# Refining a minibinder against a bacterial diamine N-acetyltransferase

The target, a bacterial diamine N-acetyltransferase: MAVQVTVRMIRKNDLEAVVAIDKLITGQERREYYQRKLAMALDNEHNVNASVVAEVGGKVVGFMMGDVLFGEYGIADSSATIDTLGVHPDFQKHGVASDLMDQFLMNMKAANVKKIYTLVNWNDFALEGFFSRHKFQPSKRISLELQLP

The starting minibinder: MDEFEKFLKELLEILKKEVKKHPEKFDLFEDFDIDDPIDQQKLLAAEIFKMAREAGYGEDEEVYI

Predicted complex (target, then binder):
């Protein structure tokens, strides 16, 4: 039984849906985080909007947000990041995350993005399998951190 | 030591042996050094990524970032 999913660019009015989905998944309200991400995504003068949402029956049920990073002095040999991804629990297992990814990849190719980055915890096997099926590979970079007081 | 850290250590010891016996089975990058801790980390990450794919993890798309 296929769910009809439509993926589109994120809009200002999607904030409440994204925050609600994130709260259903994590139990936390990270409103200020998503407000900042959305503001950056919609700042057409300084950024390319890389963020998409998935709709079923006109309702937002999923999101994938990222950034396009430009080279120095406006040179467009650019990369992108995937910063956050979530699907409403009632719509998981219906291909929504793949639909989000497929549209994100098409948009990045159209924008002449050459490489896409993300971070995955080593023990998050579901996310690793998901990215691997979408042809991601381990990068030449390692992630480093320093704990501050 | 938690169970995942134990898994990683055991996996690394297996991979060290397998890379020495069958280097052609691995997509080793140039200048790979099996005794370099950073290269060991890269090998582990690549193998876990491959294992997650082959075992079908994430096919149900219960994923979140």
């Amino acid at each position: 039984m296929a769910v009809q999913v439509t993926v589109r660019m994120i809009r200002k009015n999607d904030l409440e849906a994204v925050v609600a989905i994130d709260k259903l998944i994590t139990g936390q309200e990270r409103r200020e985080y998503y407000q900042r991400k959305l503001a950056m995504a919609l700042d057409n003068e300084h950024n390319v909007n890389a963020s998409v949402v998935a709709e079923v029956g006109g309702k937002v049920v999923g999101f994938m947000m990222g950034d396009v990073l430009f080279g120095e002095y406006g040179i467009a040999d650019s990369s992108a990041t995937i910063d956050t991804l979530g699907v409403h629990p009632d719509f998981q297992k219906h291909g929504v995350a793949s639909d989000l990814m497929d549209q994100f990849l098409m948009n990045m190719k159209a924008a002449n993005v050459k490489k896409i980055y993300t971070l995955v915890n080593w023990n998050d096997f579901a996310l690793e399998g998901f990215f691997s099926r979408h042809k991601f590979q381990p990068s030449k970079r390692i992630s480093l951190e320093l704990q501050l007081p | 030591m938690d169970e995942f850290e134990k898994f990683l250590k055991e996996l690394l010891e297996i991979l060290k042996k397998e890379v020495k016996k069958h280097p052609e089975k691995f997509d080793l990058f140039e200048d790979f050094d099996i005794d370099d801790p950073i290269d060991q980390q890269k090998l582990l990450a690549a193998e876990i990524f491959k294992m997650a794919r082959e075992a079908g993890y994430g096919e149900d798309e219960e994923v979140y970032i």

All structures and binding effects described here are computed rather than measured.

## The binder's helices and C-terminal tail

The first candidate combines F49R, E61L and E62D and is predicted to weaken binding. In the starting design, which serves as the template, helix 2 residue Phe49 rests against target Phe131, Phe136 and Pro138. In the binder's tail, Glu61 hydrogen-bonds to target Ala97 and Ser98, and Glu62 forms a salt bridge with target Lys93. Leucine's side chain cannot hydrogen-bond, a plausible cost, but the candidate has no reliable pose to confirm it.

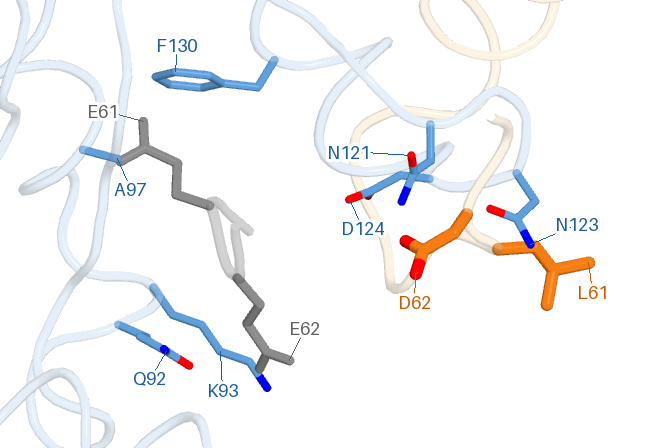
E61L and E62D are laid onto the template's pose near target Gln92, Lys93 and Ala97, with old side chains gray, new ones orange and target residues blue. Here and below, any dashes link polar atoms that lie close in one sampled model; the description keeps to bonds found in a majority of the models.

For F4V, A52G and V63A, the predicted effect is negative. Binder Phe4 and Ala52 both touch target Phe125, while Val63 meets target Ala126, Leu127 and Phe130. The new contacts are uncertain, but every change removes carbon atoms, probably leaving this nonpolar surface less covered.

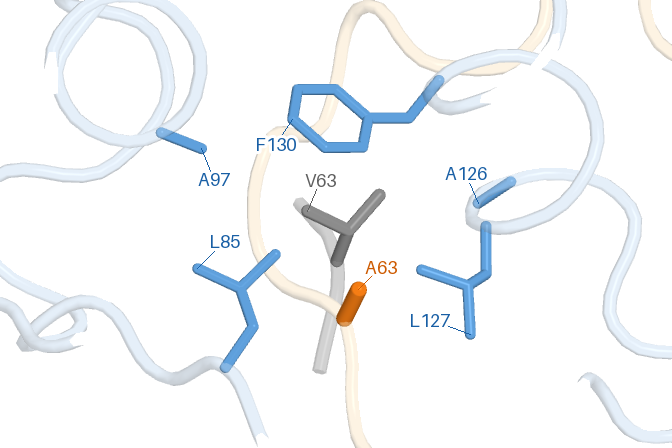
V63A is shown beside target Ala126, Leu127 and Phe130.

L8N, F49G and I65V together are computed to be unfavorable. Binder Leu8 leans on target Trp122, and Ile65 nestles among target Thr84, Leu85, Leu127 and Phe131. No dependable pose emerges, but deleting the Phe49 ring and shortening Ile65 would be expected to sacrifice packing.

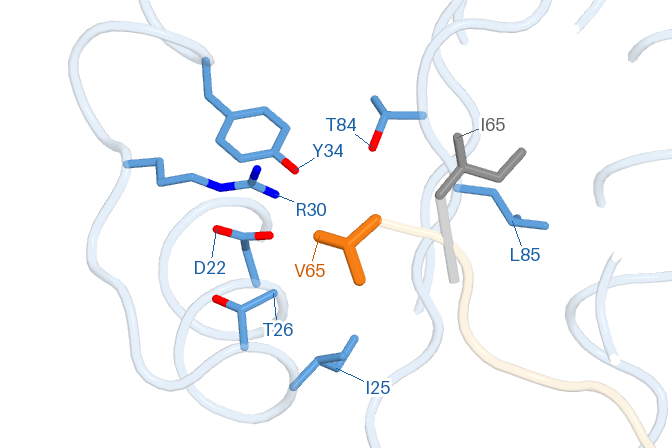
I65V appears with target Tyr34, Thr84 and Leu85.

A candidate carrying F49W, G56K and Y57V is predicted to diminish binding. Binder Gly56 only grazes target Arg133, while Tyr57 lies against target Phe125. Tryptophan may crowd the space Phe49 occupies, and valine may fall short of Phe125, though the candidate's placement is unresolved.

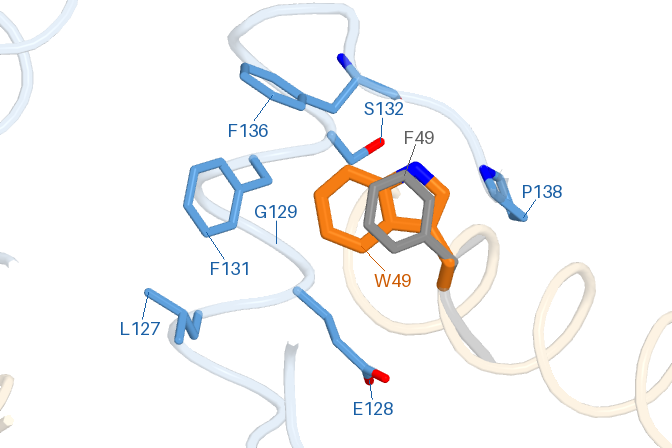
F49W is overlaid on the template's pose among target Phe131, Phe136 and Pro138.

With R53I, E62D and V63Q, the predicted effect is negative. Isoleucine cannot reproduce the side-chain hydrogen bonding of binder Arg53 to target Ser132, and glutamine brings a polar amide to the nonpolar site of Val63. These explanations rest on the template alone, since the new pose is uncertain.

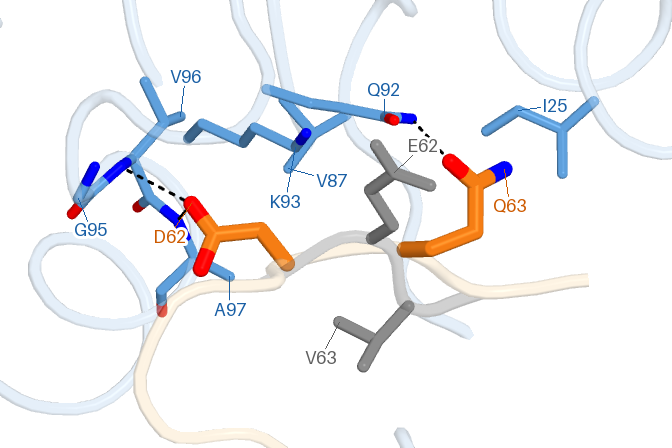
E62D and V63Q are drawn with target Val87, Gln92 and Lys93.

The combination Y57L, E59R, D60E and V63Y is predicted to weaken binding. Binder Glu59 lies against target Arg133, so arginine here could introduce charge repulsion. Tyrosine may also be too bulky for the Val63 site. There is no trustworthy pose to distinguish these possibilities.

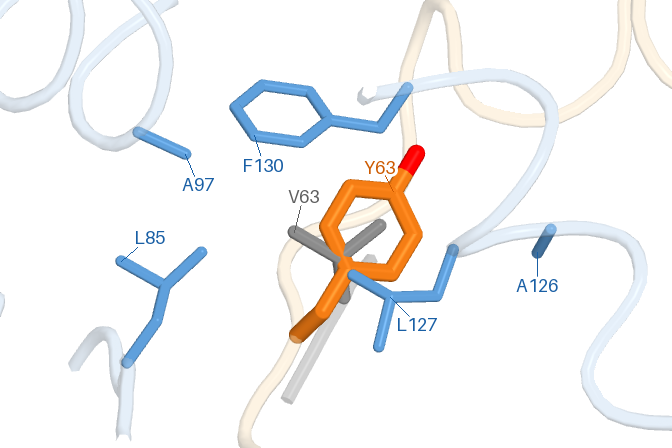
V63Y is shown with target Leu85, Leu127 and Phe130.

L44I, E59L and E62R are computed to be unfavorable as a set. Binder Leu44 touches target Trp122, and the replaced glutamates sit beside target Arg133 and Lys93. The new arrangement is unclear, but removing acids and adding a base plausibly suits these positive neighbors poorly.

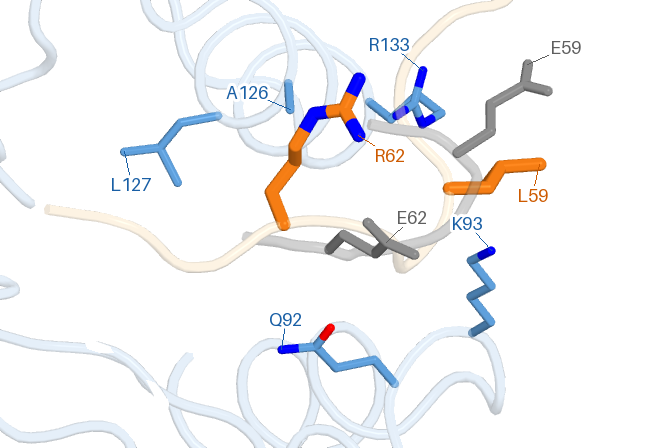
E62R and E59L are laid onto the template's pose near target Lys93 and Arg133.

Introducing A45W, Y57F, G58N and I65S is predicted to diminish binding. Binder Ala45 just brushes target Trp122 and Pro138, where tryptophan may not fit, and serine gives up most of the hydrophobic bulk of Ile65. The candidate cannot be placed with confidence, and the starting design remains the template.

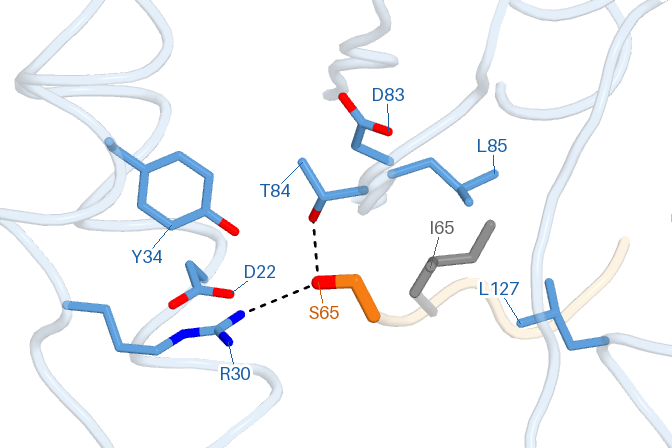
I65S appears beside target Thr84, Leu85 and Leu127.

## The target loop around Gly95

A46K, F49L and E61D together are predicted to strengthen binding. Binder Glu61 hydrogen-bonds at target Ala97 and Ser98, whereas the shorter Asp61 bonds to the target backbone from Lys93 through Ala97. Backbone NH groups where a loop enters a helix often cradle a negative charge, and aspartate may fit this one better.

On helix 2, Lys46 adds a hydrogen bond to target Gln137. Leu49 keeps contact with target Glu128, Ser132 and Pro138 but loses Phe131 and Phe136. No single change can be credited, and all three enter the template.

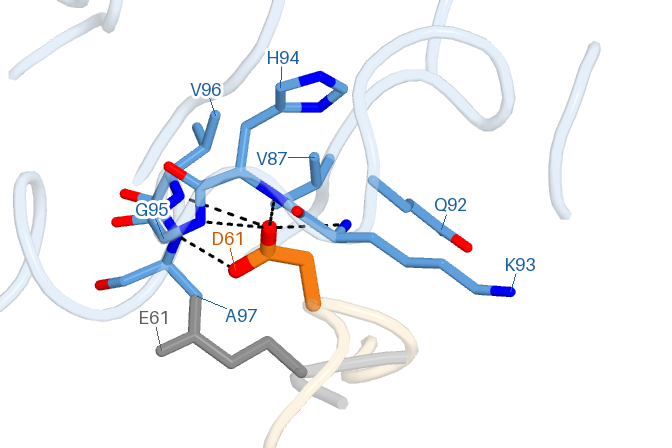
E61D is shown with target Val87 and the stretch from Gln92 to Ala97.

For L8K, L49F, D60K and D61E, the predicted effect is strongly negative. This candidate reverses two of the changes just adopted, probably disturbing the hydrogen bonds around binder Asp61. It also replaces Asp60, which touches target Lys93, with a positive residue. Its own contacts cannot be assigned reliably.

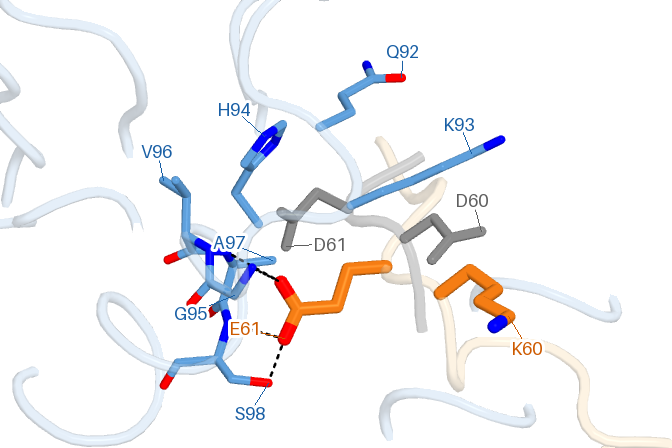
D61E and D60K are drawn along target Gln92 through Ser98.

K42R, D60E and D61E are predicted to weaken binding greatly. Every charge is preserved, which points to geometry. Binder Lys42 touches target Pro138, and both aspartates engage the target's Lys93 loop. An extra methylene could push the carboxylate at position 61 out of place, although no firm pose supports that inference.

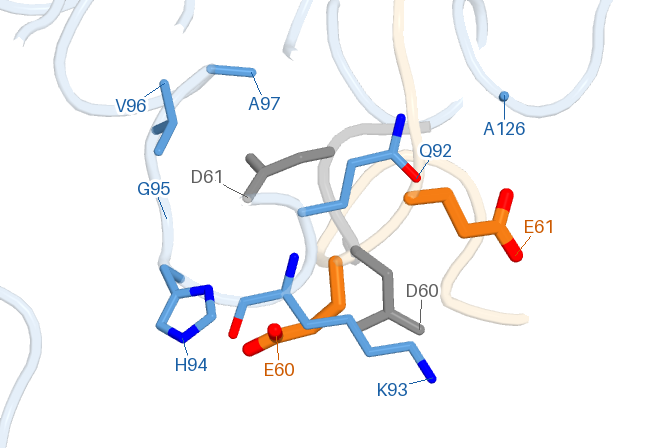
D61E and D60E are overlaid on the template's pose near target Lys93, Gly95 and Ala97.

## The target surface from Ser132 to Ile142

The set D2S, L8K and K42L is predicted to boost binding. Binder position 2 makes no steady contact before or after, Lys8 touches target Trp122 as leucine does, and Leu42 only skims target Pro138, on which Lys42 rests. Elsewhere, binder Phe29 and Ile38 gain contact with target Lys140 and Ile142, respectively. The changed residues' own contacts do not explain the gain. This candidate becomes the template.

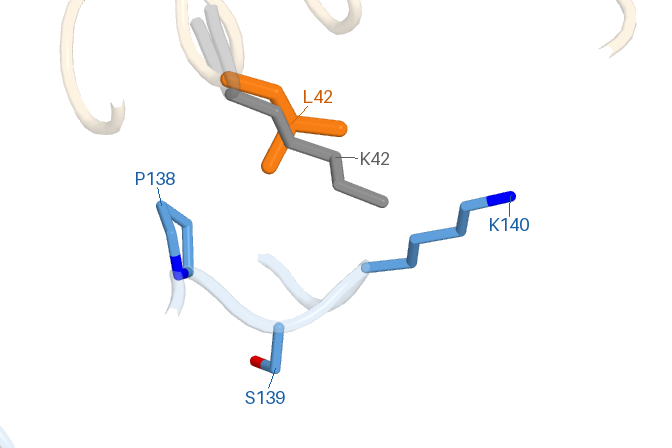
K42L appears beside target Pro138, Ser139 and Lys140.

A candidate with L42Y, R53Y and E62Y is computed to be unfavorable. Binder Tyr42 settles against target Pro138 and Ser139, and Tyr62 trades a contact with target Ala126 for a hydrogen bond to Lys93. However, Tyr53 lacks arginine's hydrogen bond to target Ser132, and binder Tyr64 loses its packing against target Asp22. These losses may outweigh the gains, and the template stands.

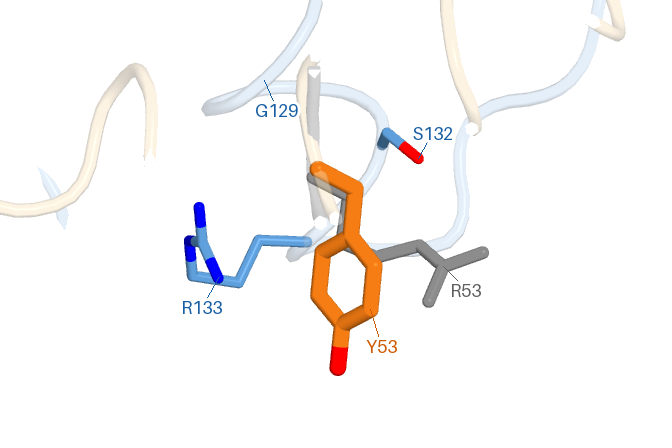
R53Y is shown with target Gly129, Ser132 and Arg133.

## The end of the tail and the interface rim

I14E, F29E, D36N and I65L are predicted to strengthen binding. Binder Glu29 adds a salt bridge to target Lys140, which phenylalanine merely touches. Leu65 keeps isoleucine's backbone hydrogen bonds to target Thr84 and Leu85 and also reaches Ile82 and Asp83, perhaps because it branches farther from the backbone. Either change could offset the lost bond between binder Lys46 and target Gln137. Positions 14 and 36 make no steady target contact, and all four changes carry forward.

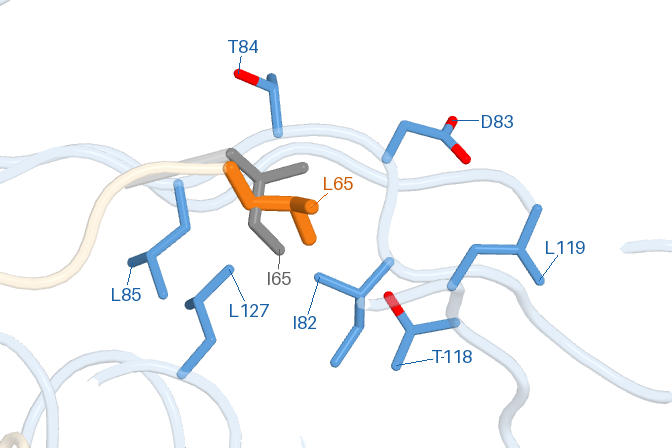
I65L is drawn with target Ile82, Asp83, Thr84 and Leu85.

With H22N, Q41K and E62D, the predicted effect is positive. The contacts offer no clear reason. Before and after, binder position 22 has no lasting contact, position 41 lies by target Trp122, and position 62 only grazes target Gln92 and Ala126. The template takes on all three changes.

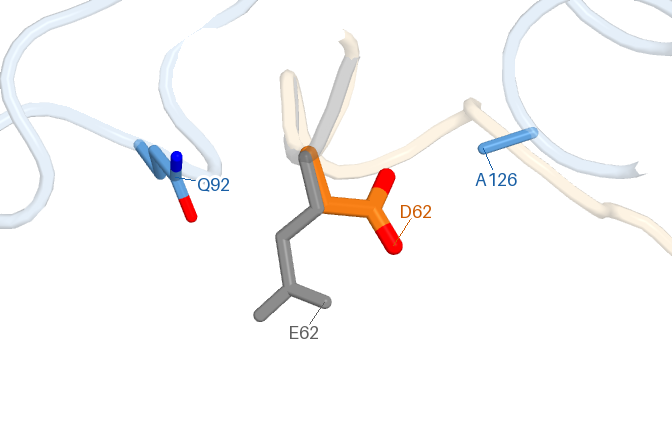
E62D appears near target Gln92 and Ala126.

A45N, L49Q, D61N and Y64F are computed to be highly unfavorable. Binder Ala45 and Leu49, both against target Pro138, become polar. Asn61 lacks the charge that seems to suit the target loop, and Phe64 lacks the hydroxyl that likely accounts for tyrosine's hydrogen bonds to target Asp22 and Arg30. The pose is unresolved, any of these changes could contribute, and none is kept.

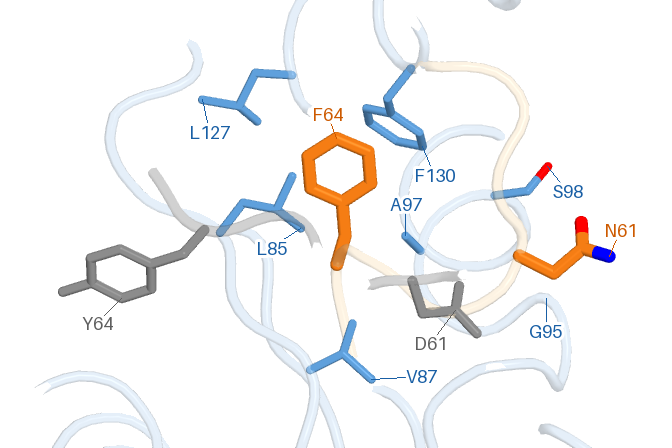
D61N and Y64F are laid onto the template's pose with target Leu85, Gly95 and Ala97.

## What the target asks of a binder

The best design is the template that took on H22N, Q41K and E62D, and it is predicted to bind far more strongly than the starting design.

Its sequence: MSEFEKFKKELLEELKKEVKKNPEKFDLEEDFDIDNPIDQKLLLAKEILKMAREAGYGEDDDVYL

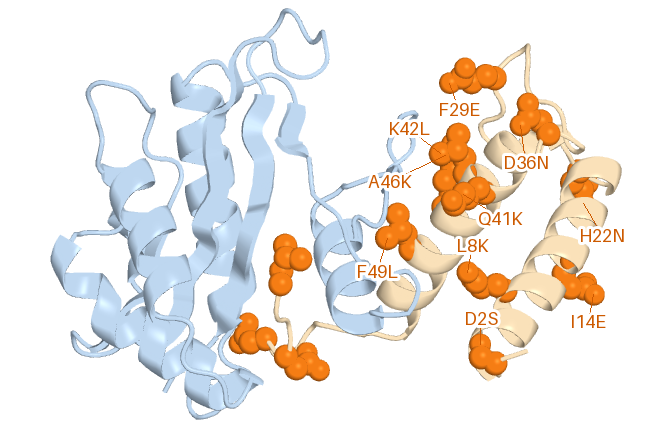
The whole final complex shows the target in pale blue and the binder in pale orange, with side chains that differ from the start as orange spheres.

In the binder's tail, the predictions favor a short acid, Asp61, against the target backbone from Lys93 to Ala97. They also favor compact, nonpolar Val63 by target Leu127 and Phe130, Tyr64 bonding to target Asp22 and Arg30, and Leu65 along the target strand from Ile82 to Leu85.

Elsewhere, they favor nonpolar cover for target Trp122 and Phe125 from binder Phe4, Leu44, Ala52 and Tyr57. Binder Leu49 near target Pro138, Arg53 bonding to target Ser132, and acidic Glu29 opposite target Lys140 complete the pattern.

The predictions disfavor candidates that lengthen or neutralize Asp61, shrink or enlarge Val63, shorten position 65, make position 49 polar, replace Arg53, or put positive charges beside target Lys93 and Arg133. Because the changes always come in groups, each of these preferences remains an inference.